The target is an HTH marR-type domain-containing protein from Sutterellaceae.

Target sequence: MKTAEAAPIPFSPEAPALVLTLINAGYLINQEIISYMENEFGISEGKFVLLMALKTMPKGCSIKELAARVGVSVPTISVMLSRMRAQTHPLVAVRRMKGDAREKRVTITKDGLALLDQLLPGHFKRVMDFAGRLTPDEQKELLALLDKLLPKPEAK

Starting binder: MRRSGSLLDRIENIIDYLRELLEFFKKNASDEEYAEAVASSKGAARMMLRRTDDEEDRAALEEFLQ

Folding the sequences together gives this model.
């Protein structure tokens, strides 16, 4: 009697439920945690990411640099900046540099920093409340399992 | 692919997010909780480093880990 080494396809009765559950978990996380900023503060993900990026660059950056840093097109950044500037308390400032009238620099304002300070505690509380359905050890175990499961760059 | 479905799947945006998280813990949590948040954030960065071959993204992650 010979054991077949011709790689039989392993049967995994749990695999369909696992994959479906992970897909649905992504929807639940987005609904509960990520949409908070839009629903409670009227801040889109793009504006949030833009404010975080500008906070790391207090001297500011050009519009092109900001678009590349955030990962959107220059026209998209321009529209976002126009909206963020057109508020009673603008979240960003755009200035022409002394000596180079064509170079514009974008900075976060005090009001933009204050908005981040207002939204982040509730955001992180929601993240911690969601994850806190698992113990800290269970969180570590799940992260390790996801690390094994998620795809890695392939060597060709 | 120029755009994904979420901007928080870009490495530099995730690093900015992790920095905000650590600043929040530093201001609001115990020293022990902050140290654990640092370790966990570095764990997440190492997971991402194993998954990216983009040279600029790898450099940003390595800087965050130091």
């Amino acid at each position: 009697m010979k054991t077949a080494e011709a790689a039989p396809i392993p049967f995994s009765p749990e695999a369909p439920a696992l994959v479906l559950t992970l897909i649905n978990a992504g929807y639940l996380i987005n609904q509960e945690i990520i949409s908070y900023m839009e629903n409670e503060f009227g801040i889109s993900e793009g504006k949030f990411v833009l404010l975080m990026a500008l906070k790391t660059m207090p001297k500011g950056c050009s519009i092109k640099e900001l678009a590349a840093r955030v990962g959107v097109s220059v026209p998209t950044i321009s529209v976002m900046l126009s909206r963020m500037r057109a508020q009673t308390h603008p979240l960003v400032a755009v200035r022409r540099m002394k000596g180079d009238a064509r170079e514009k620099r974008v900075t976060i304002t005090k009001d933009g920093l204050a908005l981040l300070d207002q939204l982040l505690p509730g955001h992180f509380k929601r993240v911690m409340d969601f994850a806190g359905r698992l113990t800290p050890d269970e969180q570590k175990e799940l992260l390790a399992l996801l690390d094994k499961l998620l795809p890695k760059p392939e060597a060709k | 692919m120029r755009r994904s479905g979420s901007l928080l799947d870009r490495i530099e945006n995730i690093i900015d997010y992790l920095r905000e998280l650590l600043e929040f813990f530093k201001k609001n949590a115990s020293d022990e909780e902050y140290a654990e948040a640092v370790a966990s954030s570095k764990g997440a960065a190492r997971m991402m480093l194993r998954r990216t071959d983009d040279e600029e993204d790898r450099a940003a992650l390595e800087e965050f880990l130091q």

All structures and binding changes here are computer predictions, not measurements.

## Variant 1

Problem: Binder Arg10 hydrogen-bonds to the backbone of target Ala68 and Val70, and Asn13 to that of Val70. How does Arg10→Ile + Asn13→Asp compare with the starting design, our first reference?

Solution: It comes out far behind in the prediction. Ile10 and Asp13 both meet target Arg69, the latter through a salt bridge, but the backbone bonds vanish, probably because neither side chain can donate one.

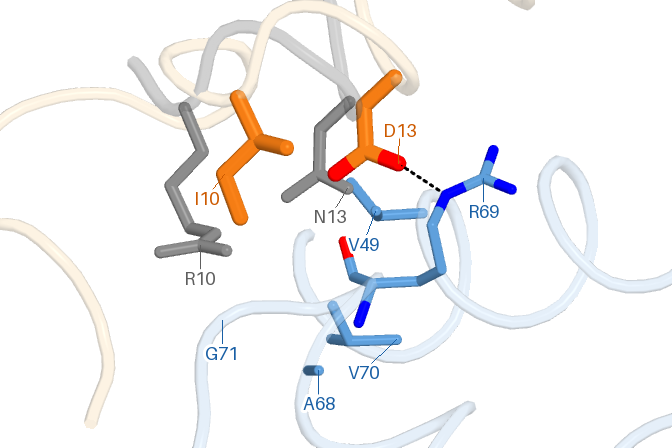
Arg10→Ile + Asn13→Asp beside target Val49, Ala68, Arg69, Val70 and Gly71, with old side chains gray, new ones orange and target residues blue. Here and below, any dashes link polar atoms that lie close in one sampled model; the text follows the consensus of the predictions, so the two can differ.

## Variant 2

Problem: Binder Glu12 pairs with target Arg69, Asn13 bonds to target Val70, and Tyr17 to target His123. What does Glu12→Lys + Asn13→Phe + Tyr17→Phe do?

Solution: The modelled interaction gets much weaker. Both phenylalanines find hydrophobic partners, but these polar links disappear, and Lys12 sets a like charge against Arg69. Any of these could contribute.

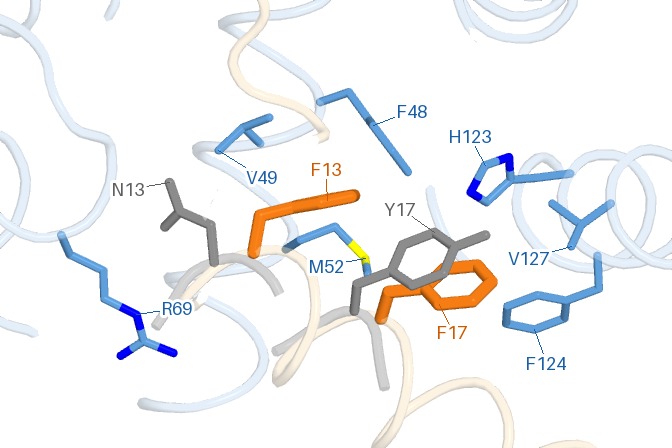
Asn13→Phe and Tyr17→Phe near target Phe48, Val49, Met52, His123 and Phe124.

## Variant 3

Problem: Binder Ser4 has no steady contact, while Arg51 forms a salt bridge with target Asp147 and touches Leu150. What follows from Ser4→Gly + Arg51→His?

Solution: This variant is expected to be a stronger binder and becomes the reference. His51 hydrogen-bonds to target Asp147 and the Pro151 backbone, and rests against Leu150 and Lys152. Its compact, polar ring may suit this helix end, though Gly4, still without contacts, could also matter.

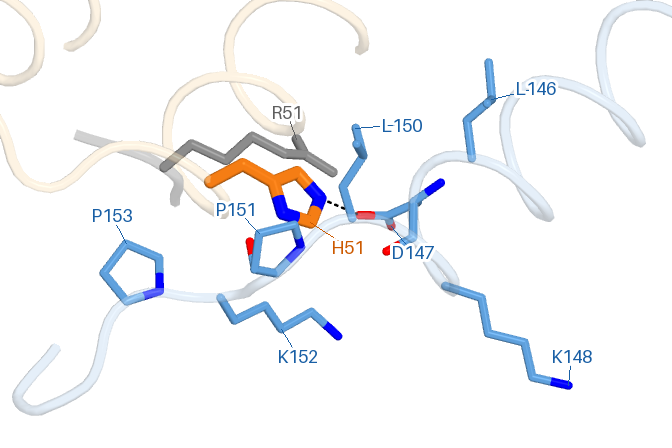
Arg51→His beside target Asp147, Leu150, Pro151 and Lys152.

## Variant 4

Problem: Binder Glu23 pairs with target Lys55, and Met47 lies against target Leu146 and Asp147. How does Glu23→Pro + Met47→Phe fare?

Solution: Predicted binding weakens sharply. Phe47 adds target Leu150, but Pro23 loses the salt bridge and, lacking a backbone NH, may distort the binder's first helix.

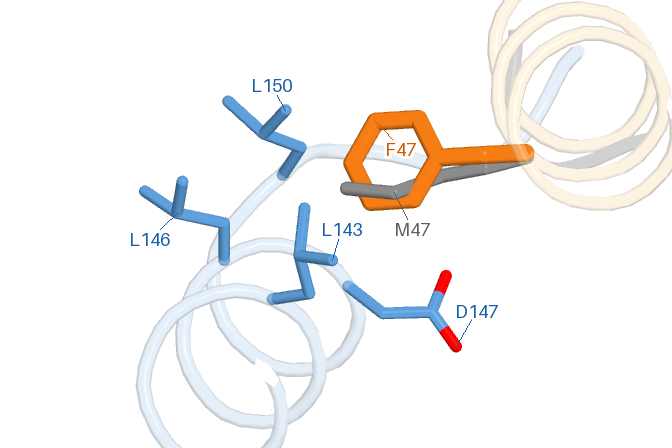
Met47→Phe beside target Leu143, Leu146, Asp147 and Leu150.

## Variant 5

Problem: Binder Arg3 has no steady contact, whereas Asn13 touches target Val49 and bonds to Val70. What happens with Arg3→Ser + Asn13→Phe?

Solution: The prediction barely moves, and the reference stays. Phe13 packs against target Phe48, Val49 and Met52, perhaps offsetting the lost bond. This suggests that variant 2 suffered mainly at positions 12 or 17.

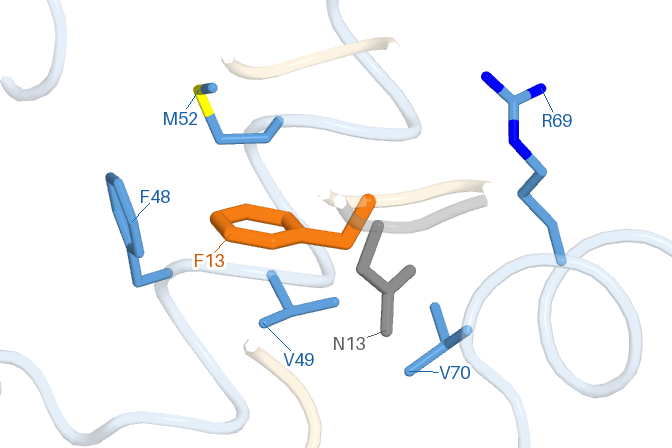
Asn13→Phe among target Phe48, Val49, Met52 and Val70.

## Variant 6

Problem: Binder Gly5 grazes target Glu45, Tyr17 sits among target Phe48, Met52, His123 and Phe124, and Phe24 covers target Pro121 and Phe124. What about Gly5→Asn + Tyr17→Ser + Phe24→Ile?

Solution: The variant falls far behind in the prediction, with no reliable placement on the target. Removing both rings plausibly empties a hydrophobic patch, but the new contacts cannot be read.

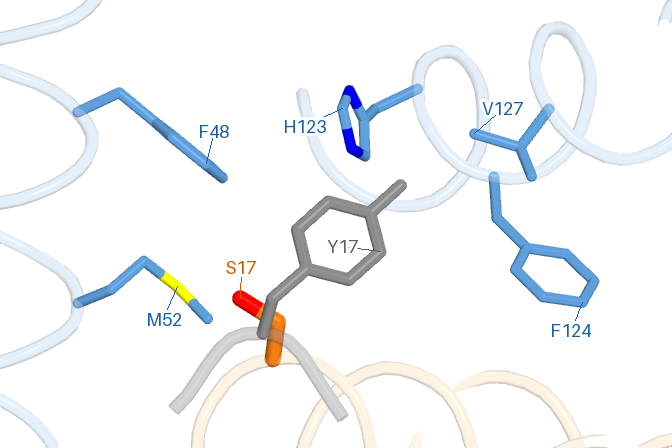
Tyr17→Ser with target Phe48, Met52, His123 and Phe124.

## Variant 7

Problem: Binder Leu7 touches target Glu45 and Val72, Asn13 bonds to target Val70, and Glu20 reaches target Met52, Lys55 and Leu120. Where does Leu7→Gln + Asn13→Arg + Glu20→Asp land?

Solution: A much weaker binder is expected, and it shifts position. Arg13 keeps the Val70 bond and Asp20 the Lys55 salt bridge, but Gln7 loses contact and neighbouring bonds to Glu45 break. The binder's opening loop may have lost its anchor.

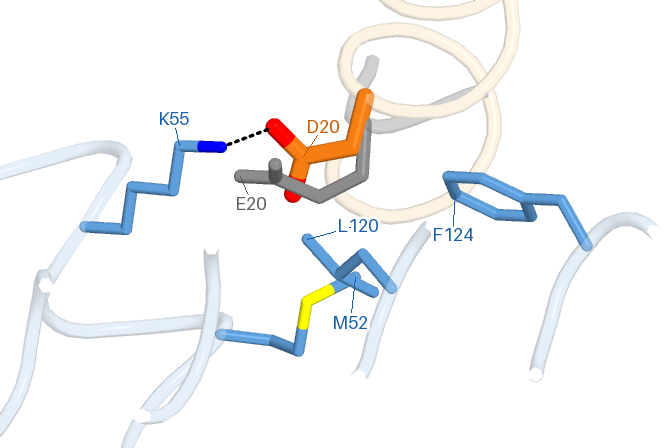
Glu20→Asp near target Met52, Lys55, Leu120 and Phe124.

## Variant 8

Problem: Binder Met1 and Arg3 lack steady contacts, while Glu20 pairs with target Lys55 beside Met52 and Leu120. What comes of Met1→Leu + Arg3→Tyr + Glu20→Val?

Solution: It comes out ahead in the prediction and becomes the reference. Val20 packs against Met52 and Lys55 without a salt bridge, Leu1 brushes target Tyr27, and Tyr3 stays free. A small nonpolar residue may suit position 20's partly hydrophobic surroundings, although no substitution is isolated.

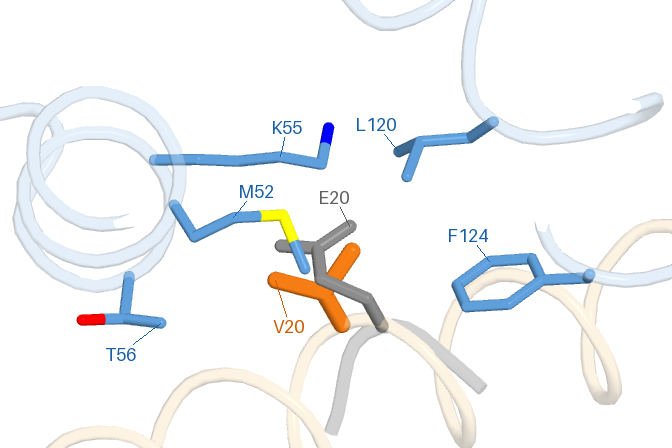
Glu20→Val near target Met52, Lys55, Thr56 and Leu120.

## Variant 9

Problem: Binder Asp16 pairs with target Arg69, Tyr17 bonds to target His123, and His51 bonds to target Asp147, Leu150 and Pro151. What does Asp16→Phe + Tyr17→Met + His51→Ile bring?

Solution: The modelled interaction is far weaker. All these polar links go, Met17 retains only target Met52, and Ile51 merely leans on Leu150 and Pro151. Packing by Phe16 around Arg69 apparently cannot compensate.

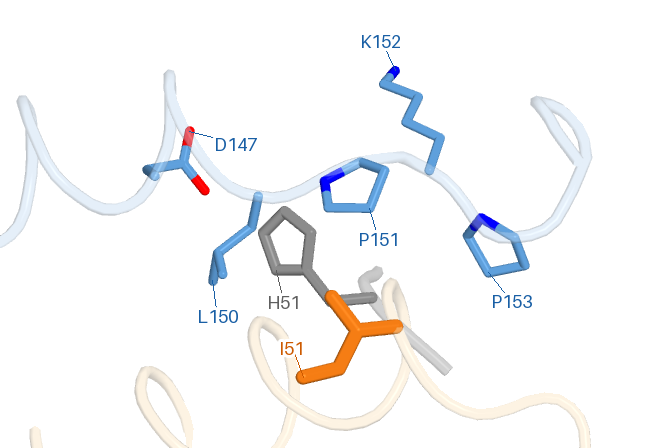
His51→Ile beside target Asp147, Leu150, Pro151 and Lys152.

## Variant 10

Problem: Binder Glu12 forms a salt bridge with target Arg69, and Asp53 touches target Pro153. How does Glu12→Trp + Asp53→Asn compare?

Solution: It trails badly in the prediction. Asn53 gains a bond to the backbone of target Glu154, but Trp12 meets Arg69 without the charge pairing, the likelier cost.

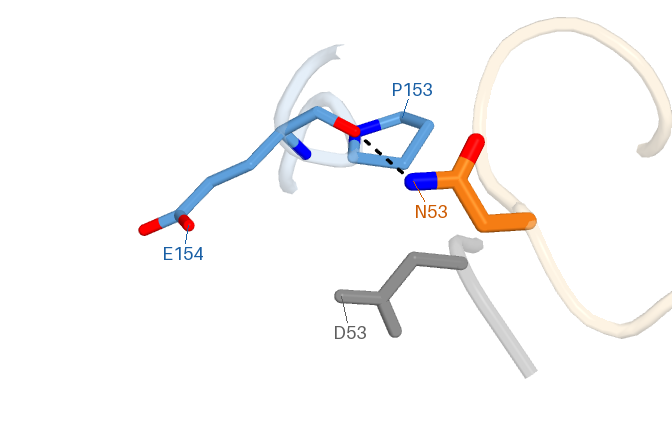
Asp53→Asn beside target Pro153 and Glu154.

## Variant 11

Problem: Binder Asp9 has no steady contact, and Phe25 rests on target Met128. Does Asp9→Ser + Phe25→Tyr matter?

Solution: Predicted binding is about level, so neither substitution is kept. Ser9 stays free and Tyr25 only grazes Met128, suggesting that this contact contributes little.

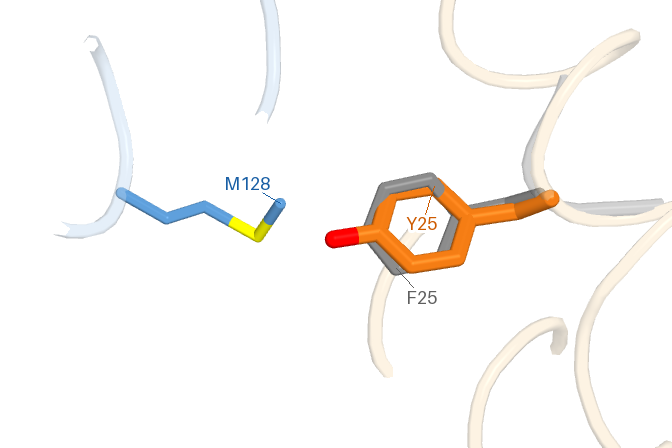
Phe25→Tyr beside target Met128.

## Variant 12

Problem: Binder Arg2 touches target Tyr27, Asp9 is free, and Phe25 meets target Met128. What about Arg2→Val + Asp9→Ser + Phe25→Tyr?

Solution: Again the modelled interaction is essentially unchanged, and the reference stands. Val2 gives up Tyr27, so that contact also looks dispensable.

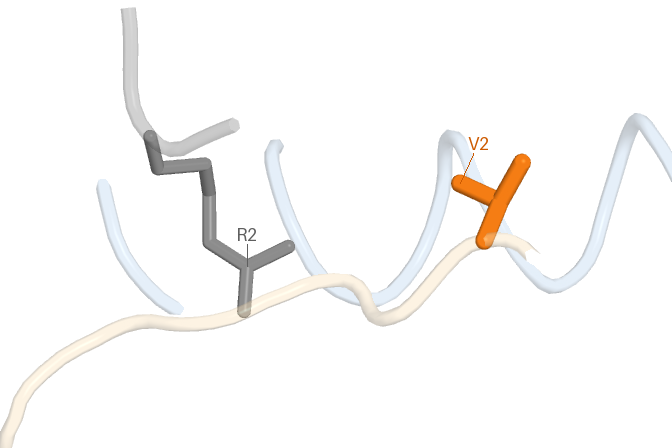
Arg2→Val, with the old binder laid onto the new pose and no target residue close enough to draw.

## Variant 13

Problem: Binder Glu12 pairs with target Arg69, Arg19 skims target Thr56, and Asp53 touches target Pro153. How does Glu12→Trp + Arg19→Lys + Asp53→Asn perform?

Solution: It is expected to be a far weaker binder. Asn53 keeps Pro153 and Lys19 packs on Thr56, but Trp12 drops the salt bridge while Lys19 brings positive charge near Arg69. Both are probably unfavourable.

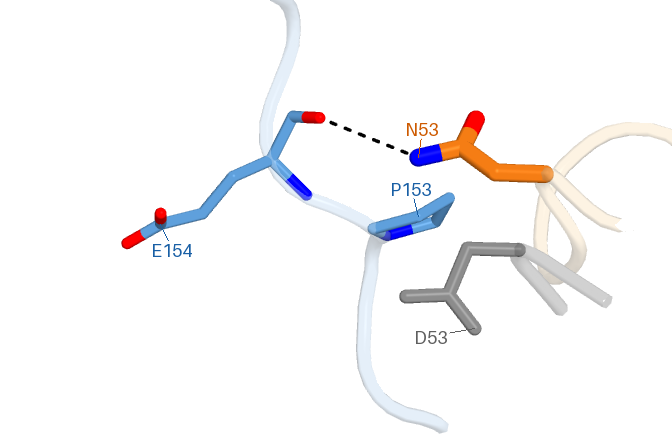
Asp53→Asn near target Pro153 and Glu154.

## Variant 14

Problem: With binder Glu12 paired to target Arg69 and Phe25 on target Met128, what does Glu12→Trp + Phe25→Tyr do?

Solution: It comes out behind in the prediction. Trp12 lies uncharged against Arg69, and the backbone bond from binder Leu8 to target Glu45 is lost. Since Tyr25 was tolerated earlier, Trp12 is the likely cause.

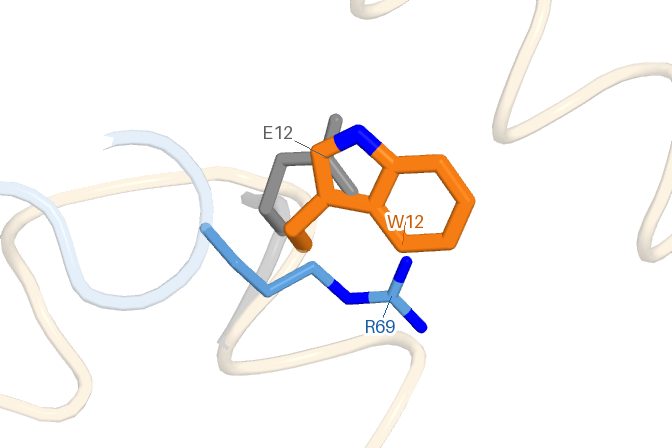
Glu12→Trp beside target Arg69.

## Variant 15

Problem: Binder Leu7 touches target Glu45 and Val72, Asn13 bonds to target Val70, and His51 bonds around target Asp147. What results from Leu7→His + Asn13→Tyr + His51→Trp?

Solution: The modelled interaction weakens greatly. His7 bonds to Val70, but Tyr13 and binder Arg10 lose that partner. Trp51 packs on target Leu150 and Lys152 without hydrogen bonds. These larger side chains may disturb both sites.

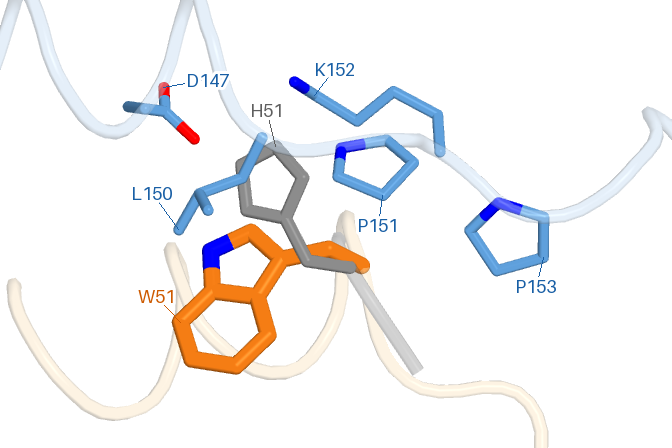
His51→Trp beside target Asp147, Leu150, Pro151 and Lys152.

## Variant 16

Problem: Binder Arg2 touches target Tyr27, and Glu12 pairs with target Arg69. Where does Arg2→Val + Glu12→Trp stand?

Solution: The prediction puts it far behind. Val2 loses contact, Trp12 lacks the salt bridge, and binder Leu8 again releases target Glu45. Val2 was tolerated before, which points to Trp12.

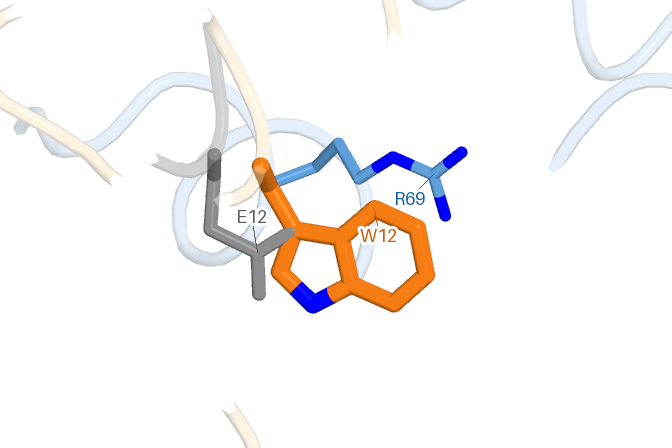
Glu12→Trp against target Arg69.

## What the target wants

The best design is variant 8, carrying Met1→Leu + Arg3→Tyr + Ser4→Gly + Glu20→Val + Arg51→His. It has a confidently modelled interface and is predicted to bind much more strongly than the start.

Final binder: LRYGGSLLDRIENIIDYLRVLLEFFKKNASDEEYAEAVASSKGAARMMLRHTDDEEDRAALEEFLQ

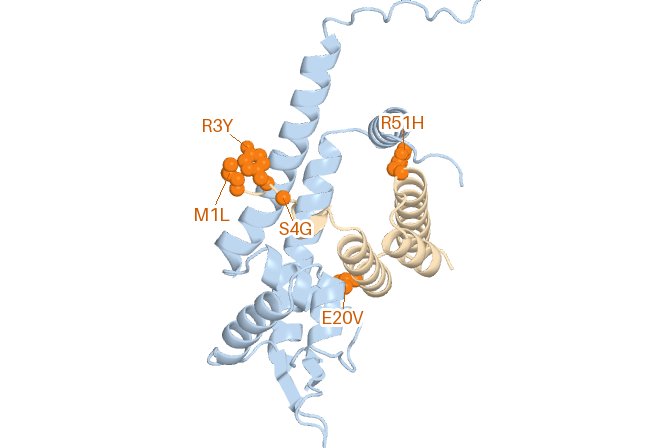
The final complex, with the target pale blue, the binder pale orange and side chains differing from the start as orange spheres.

The predictions favor acidic residues at binder positions 12 and 16, facing target Arg69. The evidence is clearest for Glu12, since every variant replacing it fell behind. They also favor binder Ser6, Leu7 and Leu8 holding target Glu45, and Arg10 donating hydrogen bonds to the target backbone around Val70. Binder position 13 accommodates asparagine or, in one setting, phenylalanine.

Aromatic Tyr17 and Phe24 on the binder appear to suit the hydrophobic surface around target Phe124, with small, nonpolar Val20 nearby. At binder position 51, the preference is for histidine, which both packs and hydrogen-bonds near target Asp147. Binder positions 2, 9 and 25 seem tolerant.

Most substitutions came in groups, so the cautions are inferences: avoid removing negative charge near target Arg69, shrinking the binder's central rings, placing proline inside its first helix, or trading His51's hydrogen bonds for bulk.